The target is an acylphosphatase from an unclassified member of the Elusimicrobiota.

Target sequence: MMRLKLRISGSVQGVGYRFFMQGLARRQDLTGWVRNCSNGDVETEAQGQKERLEDFILQLEKGHPWAQVSKIMREPLPEKILEKGFEIRF

Starting nanobody, numbered sequentially like the target: QVQLQESGGGLVQPGGSLRLSCAASGSISGFYFMGWYRQAPGKQREPVAISANGGSMGYAEPVKGRFTISRDNAQNKVYLQMNSLKPEDTAVYYCWLLDIGPLRESWGQGTQVTVSS

Co-folded model of the target and the binder:
């Protein structure tokens, strides 16, 4: 079990990217949240098993047919106990 | 096994309007996109409009402000209202679905839209 902060740059807003991420998180049993940043980036904290997080990141980079991801920065975070679900924040 | 059935294509004069419909049937997860792609003669298939079942929408730049995607979630339908049509909008329009759960695409058979004076 690990937790990551991801910052996703590129053409990633206005194309349902946060909804896509929520669907992927459910598929991989991840908890956390996602939001749009004012500079056009998308920011997320995601928690789950390492292998599931790696698949999640791969799909965030290459799996959305309308997004153009230029960079994903990652930062390890402390785990949260008893976190439920994966929320879209505004 | 998702099947997509399109309707609403046809011949229209420049400046005119058409409304495309697409109905999805079969087993779909709770997270999916539906939308429209198009393919003009001699060109690659390109995206037109996308709608998430949660309400998010996106458009390709050439159609922004002229095309509107909308949904009927109760019937798993998506619509494309196409206004101010131009000759360059002439293409076969394909309904498309991405089921995010299994990461599975489905495509309709296409409906011809022709914009000609």
């Amino acid at each position: 079990m690990m937790r990551l902060k991801l910052r996703i740059s590129g053409s990633v807003q206005g194309v349902g990217y946060r909804f896509f991420m929520q669907g992927l998180a459910r598929r991989q049993d991840l908890t956390g949240w996602v939001r749009n940043c004012s500079n056009g980036d998308v920011e997320t904290e995601a928690q789950g098993q390492k292998e599931r997080l790696e698949d999640f990141i791969l799909q965030l980079e290459k799996g959305h047919p309308w997004a153009q991801v230029s960079k994903i920065m990652r930062e390890p975070l402390p785990e949260k106990i008893l976190e439920k679900g994966f929320e879209i924040r505004f | 096994q998702v099947q997509l059935q399109e309707s609403g294509g046809g011949l229209v004069q420049p400046g005119g309007s058409l409304r495309l419909s697409c109905a999805a049937s079969g087993s779909i997860s709770g997270f999916y996109f539906m939308g429209w792609y198009r393919q003009a003669p001699g060109k690659q298939r390109e995206p037109v409009a996308i709608s998430a079942n949660g309400g998010s929408m996106g458009y390709a730049e050439p159609v922004k402000g002229r095309f509107t995607i909308s949904r009927d979630n109760a019937q798993n339908k998506v619509y494309l209202q196409m206004n101010s049509l131009k000759p360059e909008d002439t293409a076969v329009y394909y309904c498309w679905l991405l089921d995010i759960g299994p990461l599975r695409e489905s495509w309709g058979q296409g409906t011809q839209v022709t914009v000609s004076s």

None of these binders has been made or tested; their structures and binding effects are all predictions.

## Variant 1: Y59E and L98F

The binder's Y59, in CDR2, grazes target W66, and its L98, in CDR3, rests against target P65. What affinity change is expected from Y59E with L98F?

Result: A large predicted decrease, so the starting design stays. No reliable bound structure emerges, and neither the added charge nor the larger ring can be singled out.

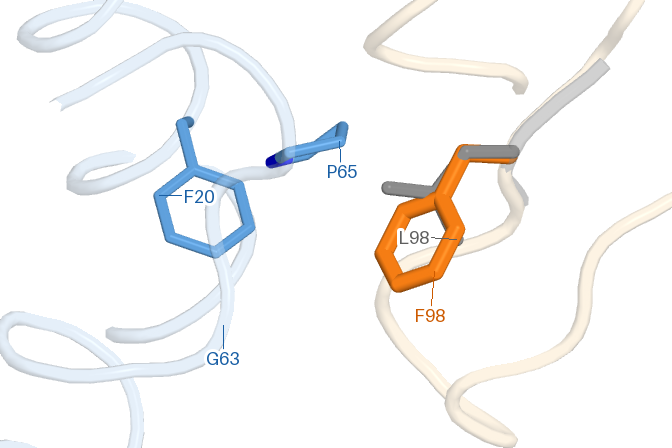
L98F overlaid on the earlier design's pose, with the old side chain gray, the new one orange, and target F20, G63 and P65 blue. Dashes in these pictures mark polar contacts in a single prediction; the text follows the consensus of the predictions, so the two can differ.

## Variant 2: G58F and G101L

Binder G58, in CDR2, brushes target G14 and W66, while G101, in CDR3, makes a backbone hydrogen bond to target R27. How would G58F with G101L change the interaction?

Result: It is predicted to weaken greatly, and both are dropped. The binder cannot be placed with confidence. Replacing glycine adds bulk and restricts the backbone, which could matter at either site.

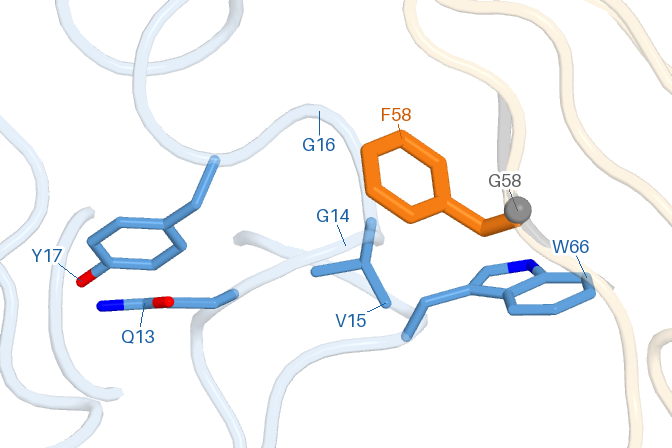
G58F overlaid on the earlier pose, near target Q13 to Y17 and W66.

## Variant 3: M57R and G101L

M57R replaces a CDR2 methionine that just reaches target G14, and G101L again replaces the glycine bonded to target R27. Would this variant lose grip?

Result: Yes, its predicted grip loosens sharply, and neither substitution is kept. There is no dependable complex to inspect, though G101L, shared with variant 2, is a suspect.

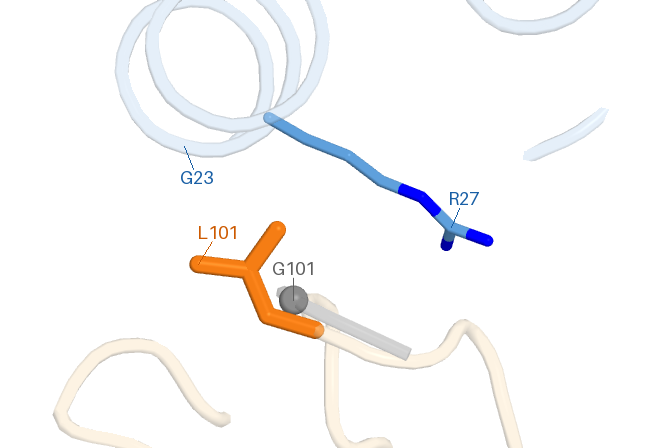
G101L beside target G23 and R27.

## Variant 4: S56T and L103W

In CDR2, S56 lightly contacts target G16 and F19. In CDR3, L103 lies against target L24 and Q59. What is the expected affinity change for S56T with L103W?

Result: A steep predicted drop, so the pair is discarded. The binding geometry is uncertain. Threonine adds a branch and tryptophan a bulky double ring, and either might fit poorly.

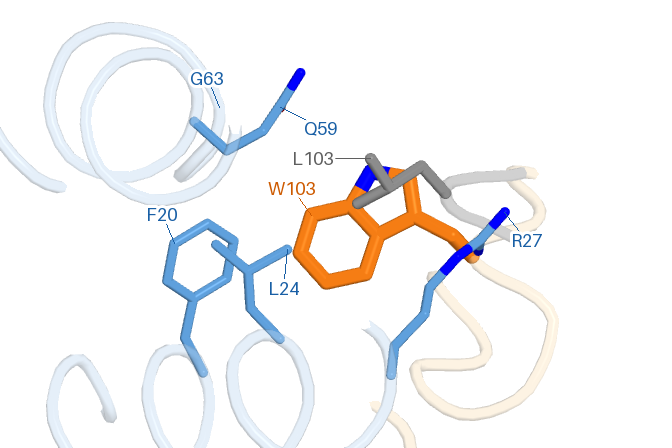
L103W among target F20, L24, R27, Q59 and G63.

## Variant 5: F31Y

The ring of F31, in CDR1, lies along a target helix, meeting F19, Q22, G23 and R26. How would adding a hydroxyl through F31Y change the interaction?

Result: Modelled binding becomes much weaker, and F31 stays. Without a trustworthy bound structure, contacts cannot explain why so small a change costs so much.

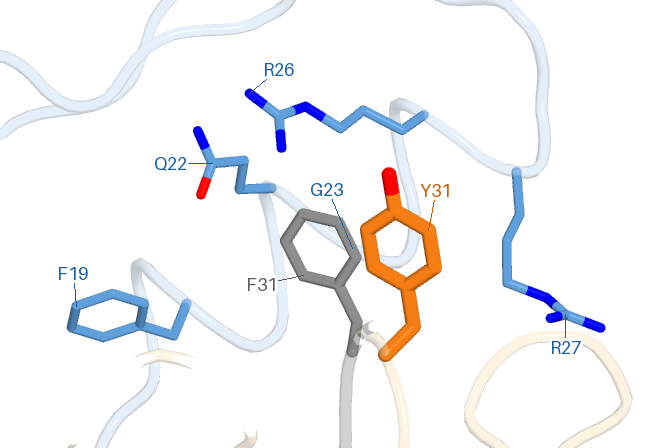
F31Y with target F19, Q22, G23, R26 and R27.

## Variant 6: G101L

Binder G101 holds target R27 through a backbone hydrogen bond. If G101L were made alone, would the binder lose grip?

Result: Yes, a great deal in the prediction, and it is not adopted. Again no clear binding mode appears. In the starting design this substitution is harmful by itself, which could account for variants 2 and 3 without clearing their other substitutions.

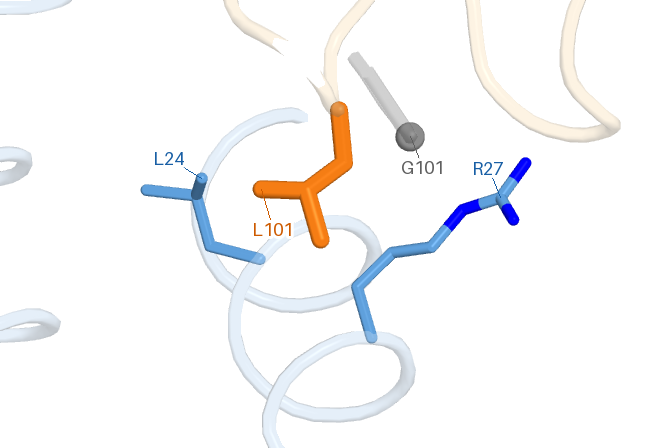
G101L near target L24 and R27.

## Variant 7: G54L

G54, in CDR2, makes only glancing contact with target F19. What should G54L do to affinity?

Result: Predicted affinity falls, and the starting design remains the best so far. The leucine does settle against target F19, but the loop may pay more for losing its flexible glycine than the hydrophobic contact returns.

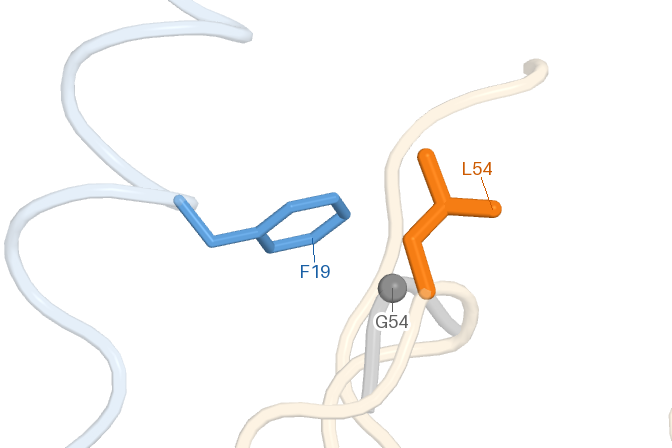
G54L next to target F19.

## Variant 8: W96M and G101D

In CDR3, W96 leans on target P65 and G101 bonds to target R27. How would W96M with G101D alter the interaction?

Result: It is predicted to weaken severely, so both are set aside. No convincing complex forms. Losing the ring against the proline or losing the glycine could be responsible, even though aspartate might in principle attract the arginine.

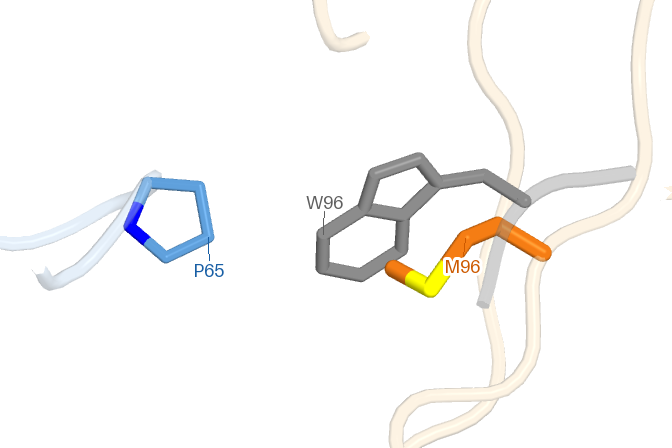
W96M beside target P65.

## Variant 9: F33L and S56E

F33, in CDR1, presses against target G16, F19, F20 and H64, while binder S56 skims target G16 and F19. With F33L and S56E, would the binder lose grip?

Result: No, its predicted grip tightens, making this the best design so far. Binder E56 lies against the target's G14–G16 loop, hydrogen bonds to the backbone of G14, V15 and G16, and forms a salt bridge with target R18. The smaller L33 keeps target H64, and binder L98 shifts from target P65 to F20.

Backbone NH groups beside an arginine make a natural site for a carboxylate, a plausible source of the gain. Neither substitution is tried alone, however, so the credit belongs to the pair.

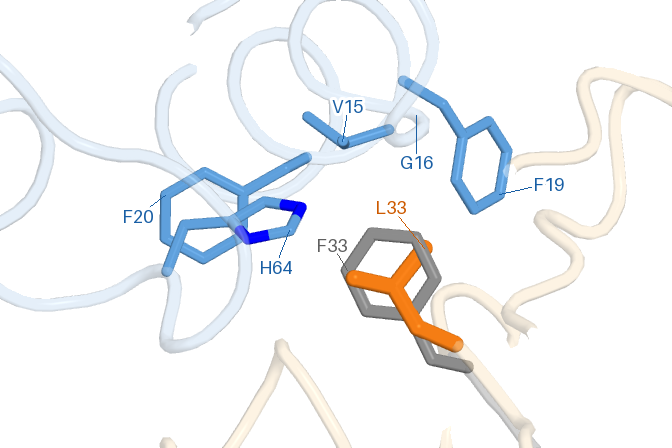
F33L among target V15, G16, F19, F20 and H64.

## Variant 10: L98I

Binder L98 now sits against target F20. What affinity change is expected when L98I moves its branch closer to the backbone?

Result: A predicted decrease, so leucine stays. I98 loses target F20 and only grazes G63, although binder L103 gains contact with target L24. Leucine's shape probably reaches the ring better, since the two side chains are similarly hydrophobic.

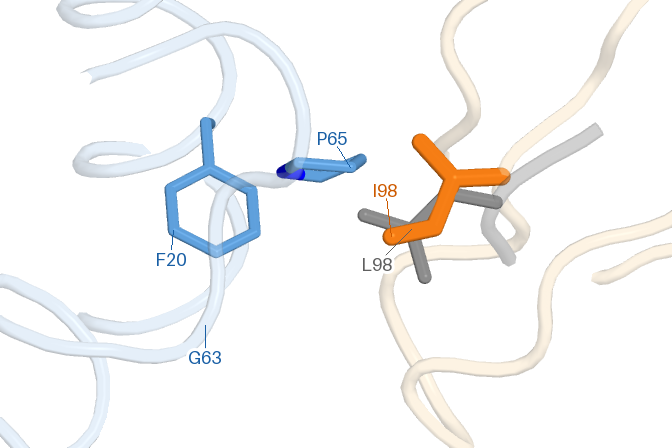
L98I with target F20, G63 and P65.

## Variant 11: F31Y

With L33 and E56 in place, binder F31 still meets target F19, Q22, G23 and R26. How would F31Y change the interaction now?

Result: It is predicted to strengthen it, and Y31 joins the best design so far. Tyrosine keeps those contacts and adds a hydrogen bond to target R26, while binder L103 trades target R27 for F20 and G63. The same substitution was costly in variant 5, so F33L and S56E may seat the binder in a way that accommodates the hydroxyl.

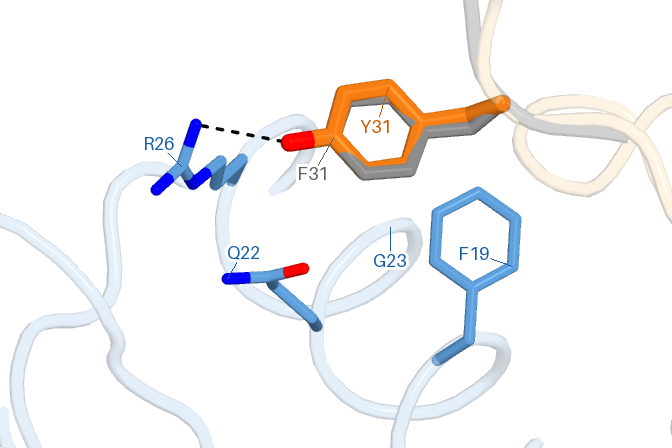
F31Y against target F19, Q22, G23 and R26.

## Variant 12: G30E

G30, in CDR1, is just within reach of target F19. Would G30E loosen the binder's grip?

Result: Yes, the computed grip loosens, and the variant is passed over. E30 only brushes target F19 and R26, forming no salt bridge. It seems to gain too little to offset the loss of glycine.

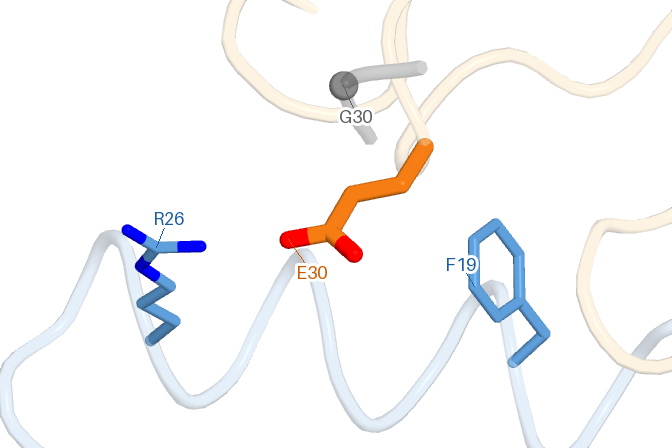
G30E near target F19 and R26.

## Variant 13: Y31T and L103F

Binder Y31 covers target F19, Q22 and G23 and bonds to R26. Binder L103 contacts target F20, L24, Q59 and G63. What is the expected affinity change for Y31T with L103F?

Result: A large predicted decrease, and neither is retained. T31 scarcely reaches target F19, while F103 exchanges target G63 for R27. Binder A52 and I100 also lose target F19, and binder L33 loses target F20. Removing the ring at 31 looks the likelier cause, but the pair leaves that unproven.

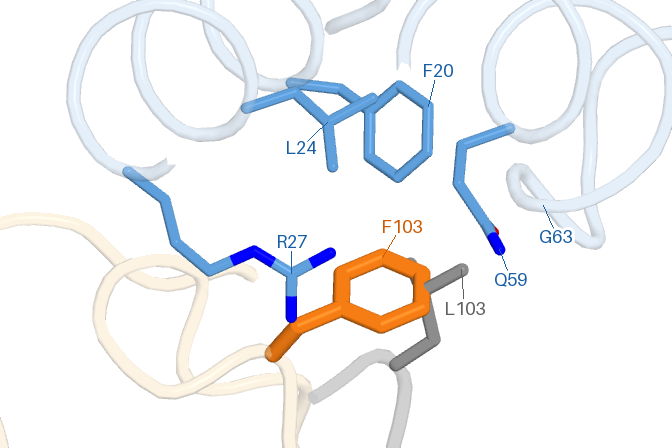
L103F among target F20, L24, R27, Q59 and G63.

## Variant 14: G30E and N53D

Target F19 is touched lightly by binder G30 and more fully by N53 in CDR2. How would G30E with N53D change the interaction?

Result: Predicted binding weakens greatly, so the pair is dropped. E30 has no lasting contact, and D53 merely grazes target F19. Binder Y31 and I100 lose that ring too, and binder L33 loses target F20. Two new negative charges near this hydrophobic patch may unsettle it in this design.

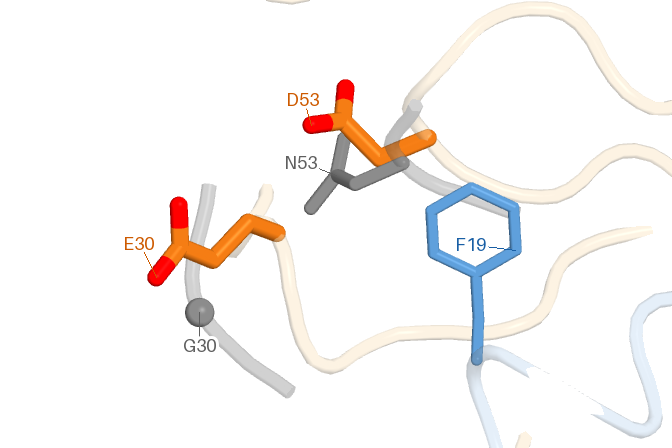
N53D and G30E around target F19.

## Variant 15: G30E and G101L

In the best design so far, G30 skims target F19, and G101 now makes only faint contact with target R27. If G30E and G101L were combined, would the binder lose grip?

Result: No, its modelled grip tightens, and both are carried forward. L101 rests against target R26 and R27 and makes a backbone hydrogen bond to R27, which binder L103 also contacts. E30 remains marginal. Binder Y37 and W96 lose packing against target W66, and binder I50 against target V15.

Since G30E alone was unfavorable, G101L probably drives the gain, with leucine covering the arginines' hydrocarbon stems. It was harmful in the starting design, so its benefit appears to depend on the other substitutions now present.

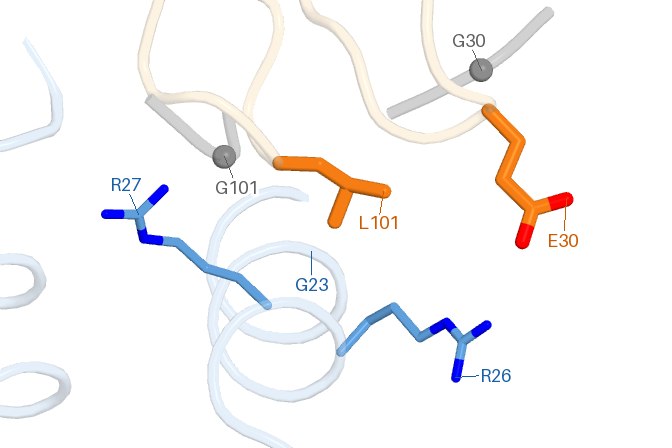
G101L and G30E with target G23, R26 and R27.

## Variant 16: L33F and G58F

Binder L33 contacts target F19 and H64, and binder G58 lies at the fringe of target G14 and W66. What affinity change is expected from L33F with G58F?

Result: A large predicted loss, so L33 and G58 stay. The bound arrangement is unresolved. Both variants containing G58F fare badly, suggesting crowding near the target loop, but neither isolates it.

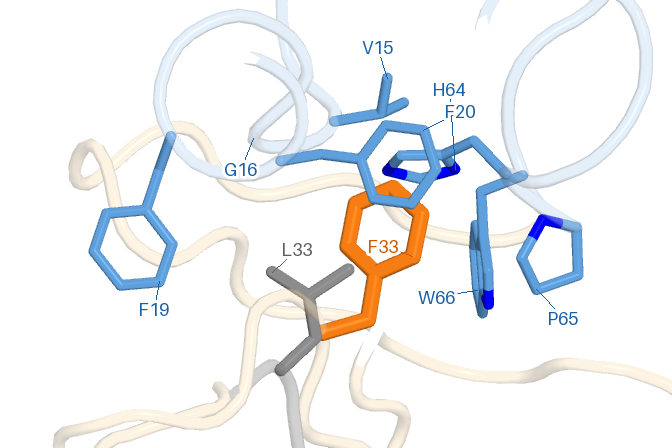
L33F overlaid on the earlier pose, near target residues including F19, F20, H64 and W66.

## Variant 17: L101V and L103M

In CDR3, L101 covers target R26 and R27 and hydrogen bonds to R27, while L103 meets target R27 and Q59. How would L101V with L103M affect the interaction?

Result: It is predicted to be far weaker, and both leucines remain. V101 keeps target R27 but loses R26 and the hydrogen bond, and M103 moves to target F20. Binder L33 loses target F19. Binder Y31 regains its bond to target R26, and W96 its contact with target W66, evidently without compensating. Valine may be too short, or methionine the wrong shape.

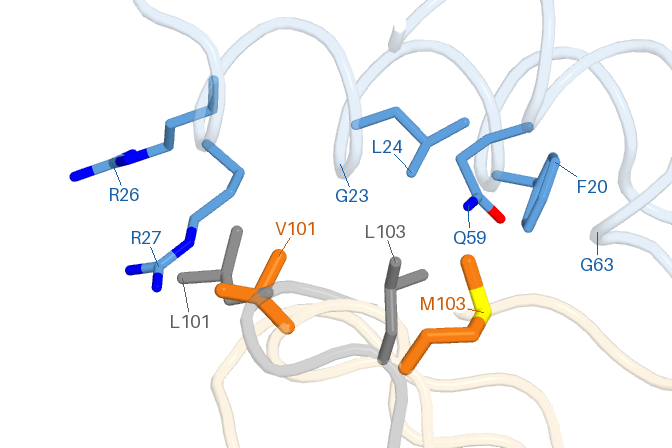
L103M and L101V near target residues including F20, R26, R27 and Q59.

## Variant 18: Y31E

Binder Y31 spans target F19, Q22, G23 and R26. Would Y31E cost the binder grip?

Result: Yes, its predicted grip loosens greatly, and tyrosine is kept. E31 only brushes target G23, R26 and R27. Binder E56 loses its hydrogen bond to target G14, and binder L103 loses target R27. Despite the nearby arginines, a negative charge apparently cannot replace a broad ring on this helix.

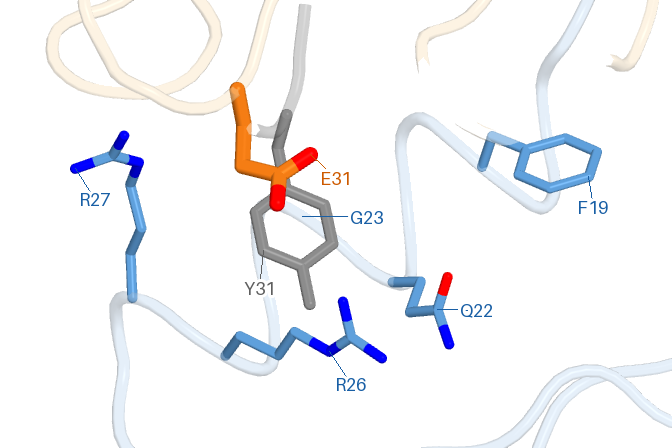
Y31E beside target F19, Q22, G23, R26 and R27.

## Variant 19: N53D

Binder N53 rests on target F19, with E30 and L101 now present. What is the expected affinity change for N53D?

Result: None to speak of is predicted, so N53 stays. The similarly shaped aspartate keeps the contact with target F19. This variant differs from variant 14 only by L101, which may steady the interface enough to tolerate both charges.

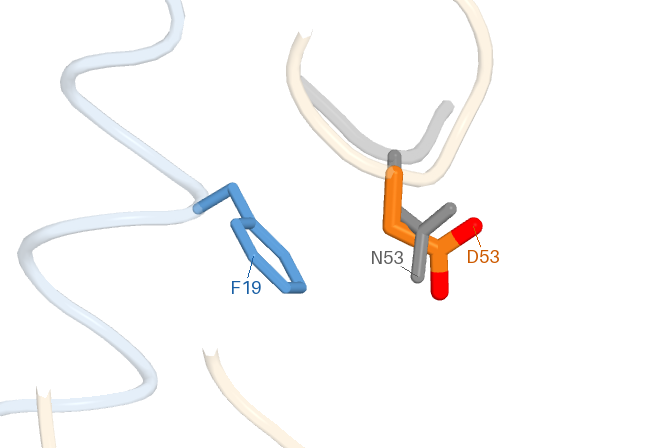
N53D next to target F19.

## The final design

The best design overall is variant 15, carrying G30E, F31Y, F33L, S56E and G101L. It is predicted to bind far better than the start, with a confidently modelled interface.

Final sequence: QVQLQESGGGLVQPGGSLRLSCAASGSISEYYLMGWYRQAPGKQREPVAISANGGEMGYAEPVKGRFTISRDNAQNKVYLQMNSLKPEDTAVYYCWLLDILPLRESWGQGTQVTVSS

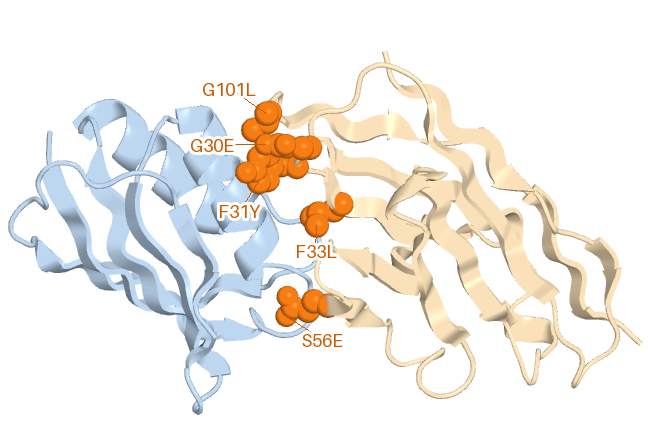
The whole final complex, with the target pale blue, the binder pale orange and side chains that differ from the start as orange spheres.

## What this target wants from a binder

The predictions favor broad, mostly hydrophobic coverage of the target helix from F19 to R27. Binder position 31 does best with an aromatic ring, tyrosine once L33 and E56 are present. Leucine at 98 reaches target F20, and binder I100, never varied, covers target F19, F20, G23 and L24. Leucines at 101 and 103 flank target R27, although L101 is favored only in the later design.

Glutamate at 56, which bonds to the backbone of the target's G14–G16 loop, is favored together with leucine at 33, which meets target F19 and H64. Binder W96 rests on target P65, and binder Y37, P47 and I50 surround target W66. Binder E30 is carried along with no evidence that it helps.

The predictions disfavor small or acidic replacements at 31, isoleucine at 98 and leucine at 54. Phenylalanine at 58 and replacements for L103 also fare poorly, though they appear only in pairs. An added contact does not ensure better predicted binding, and a substitution disfavored in one design can be worth trying again after the interface changes.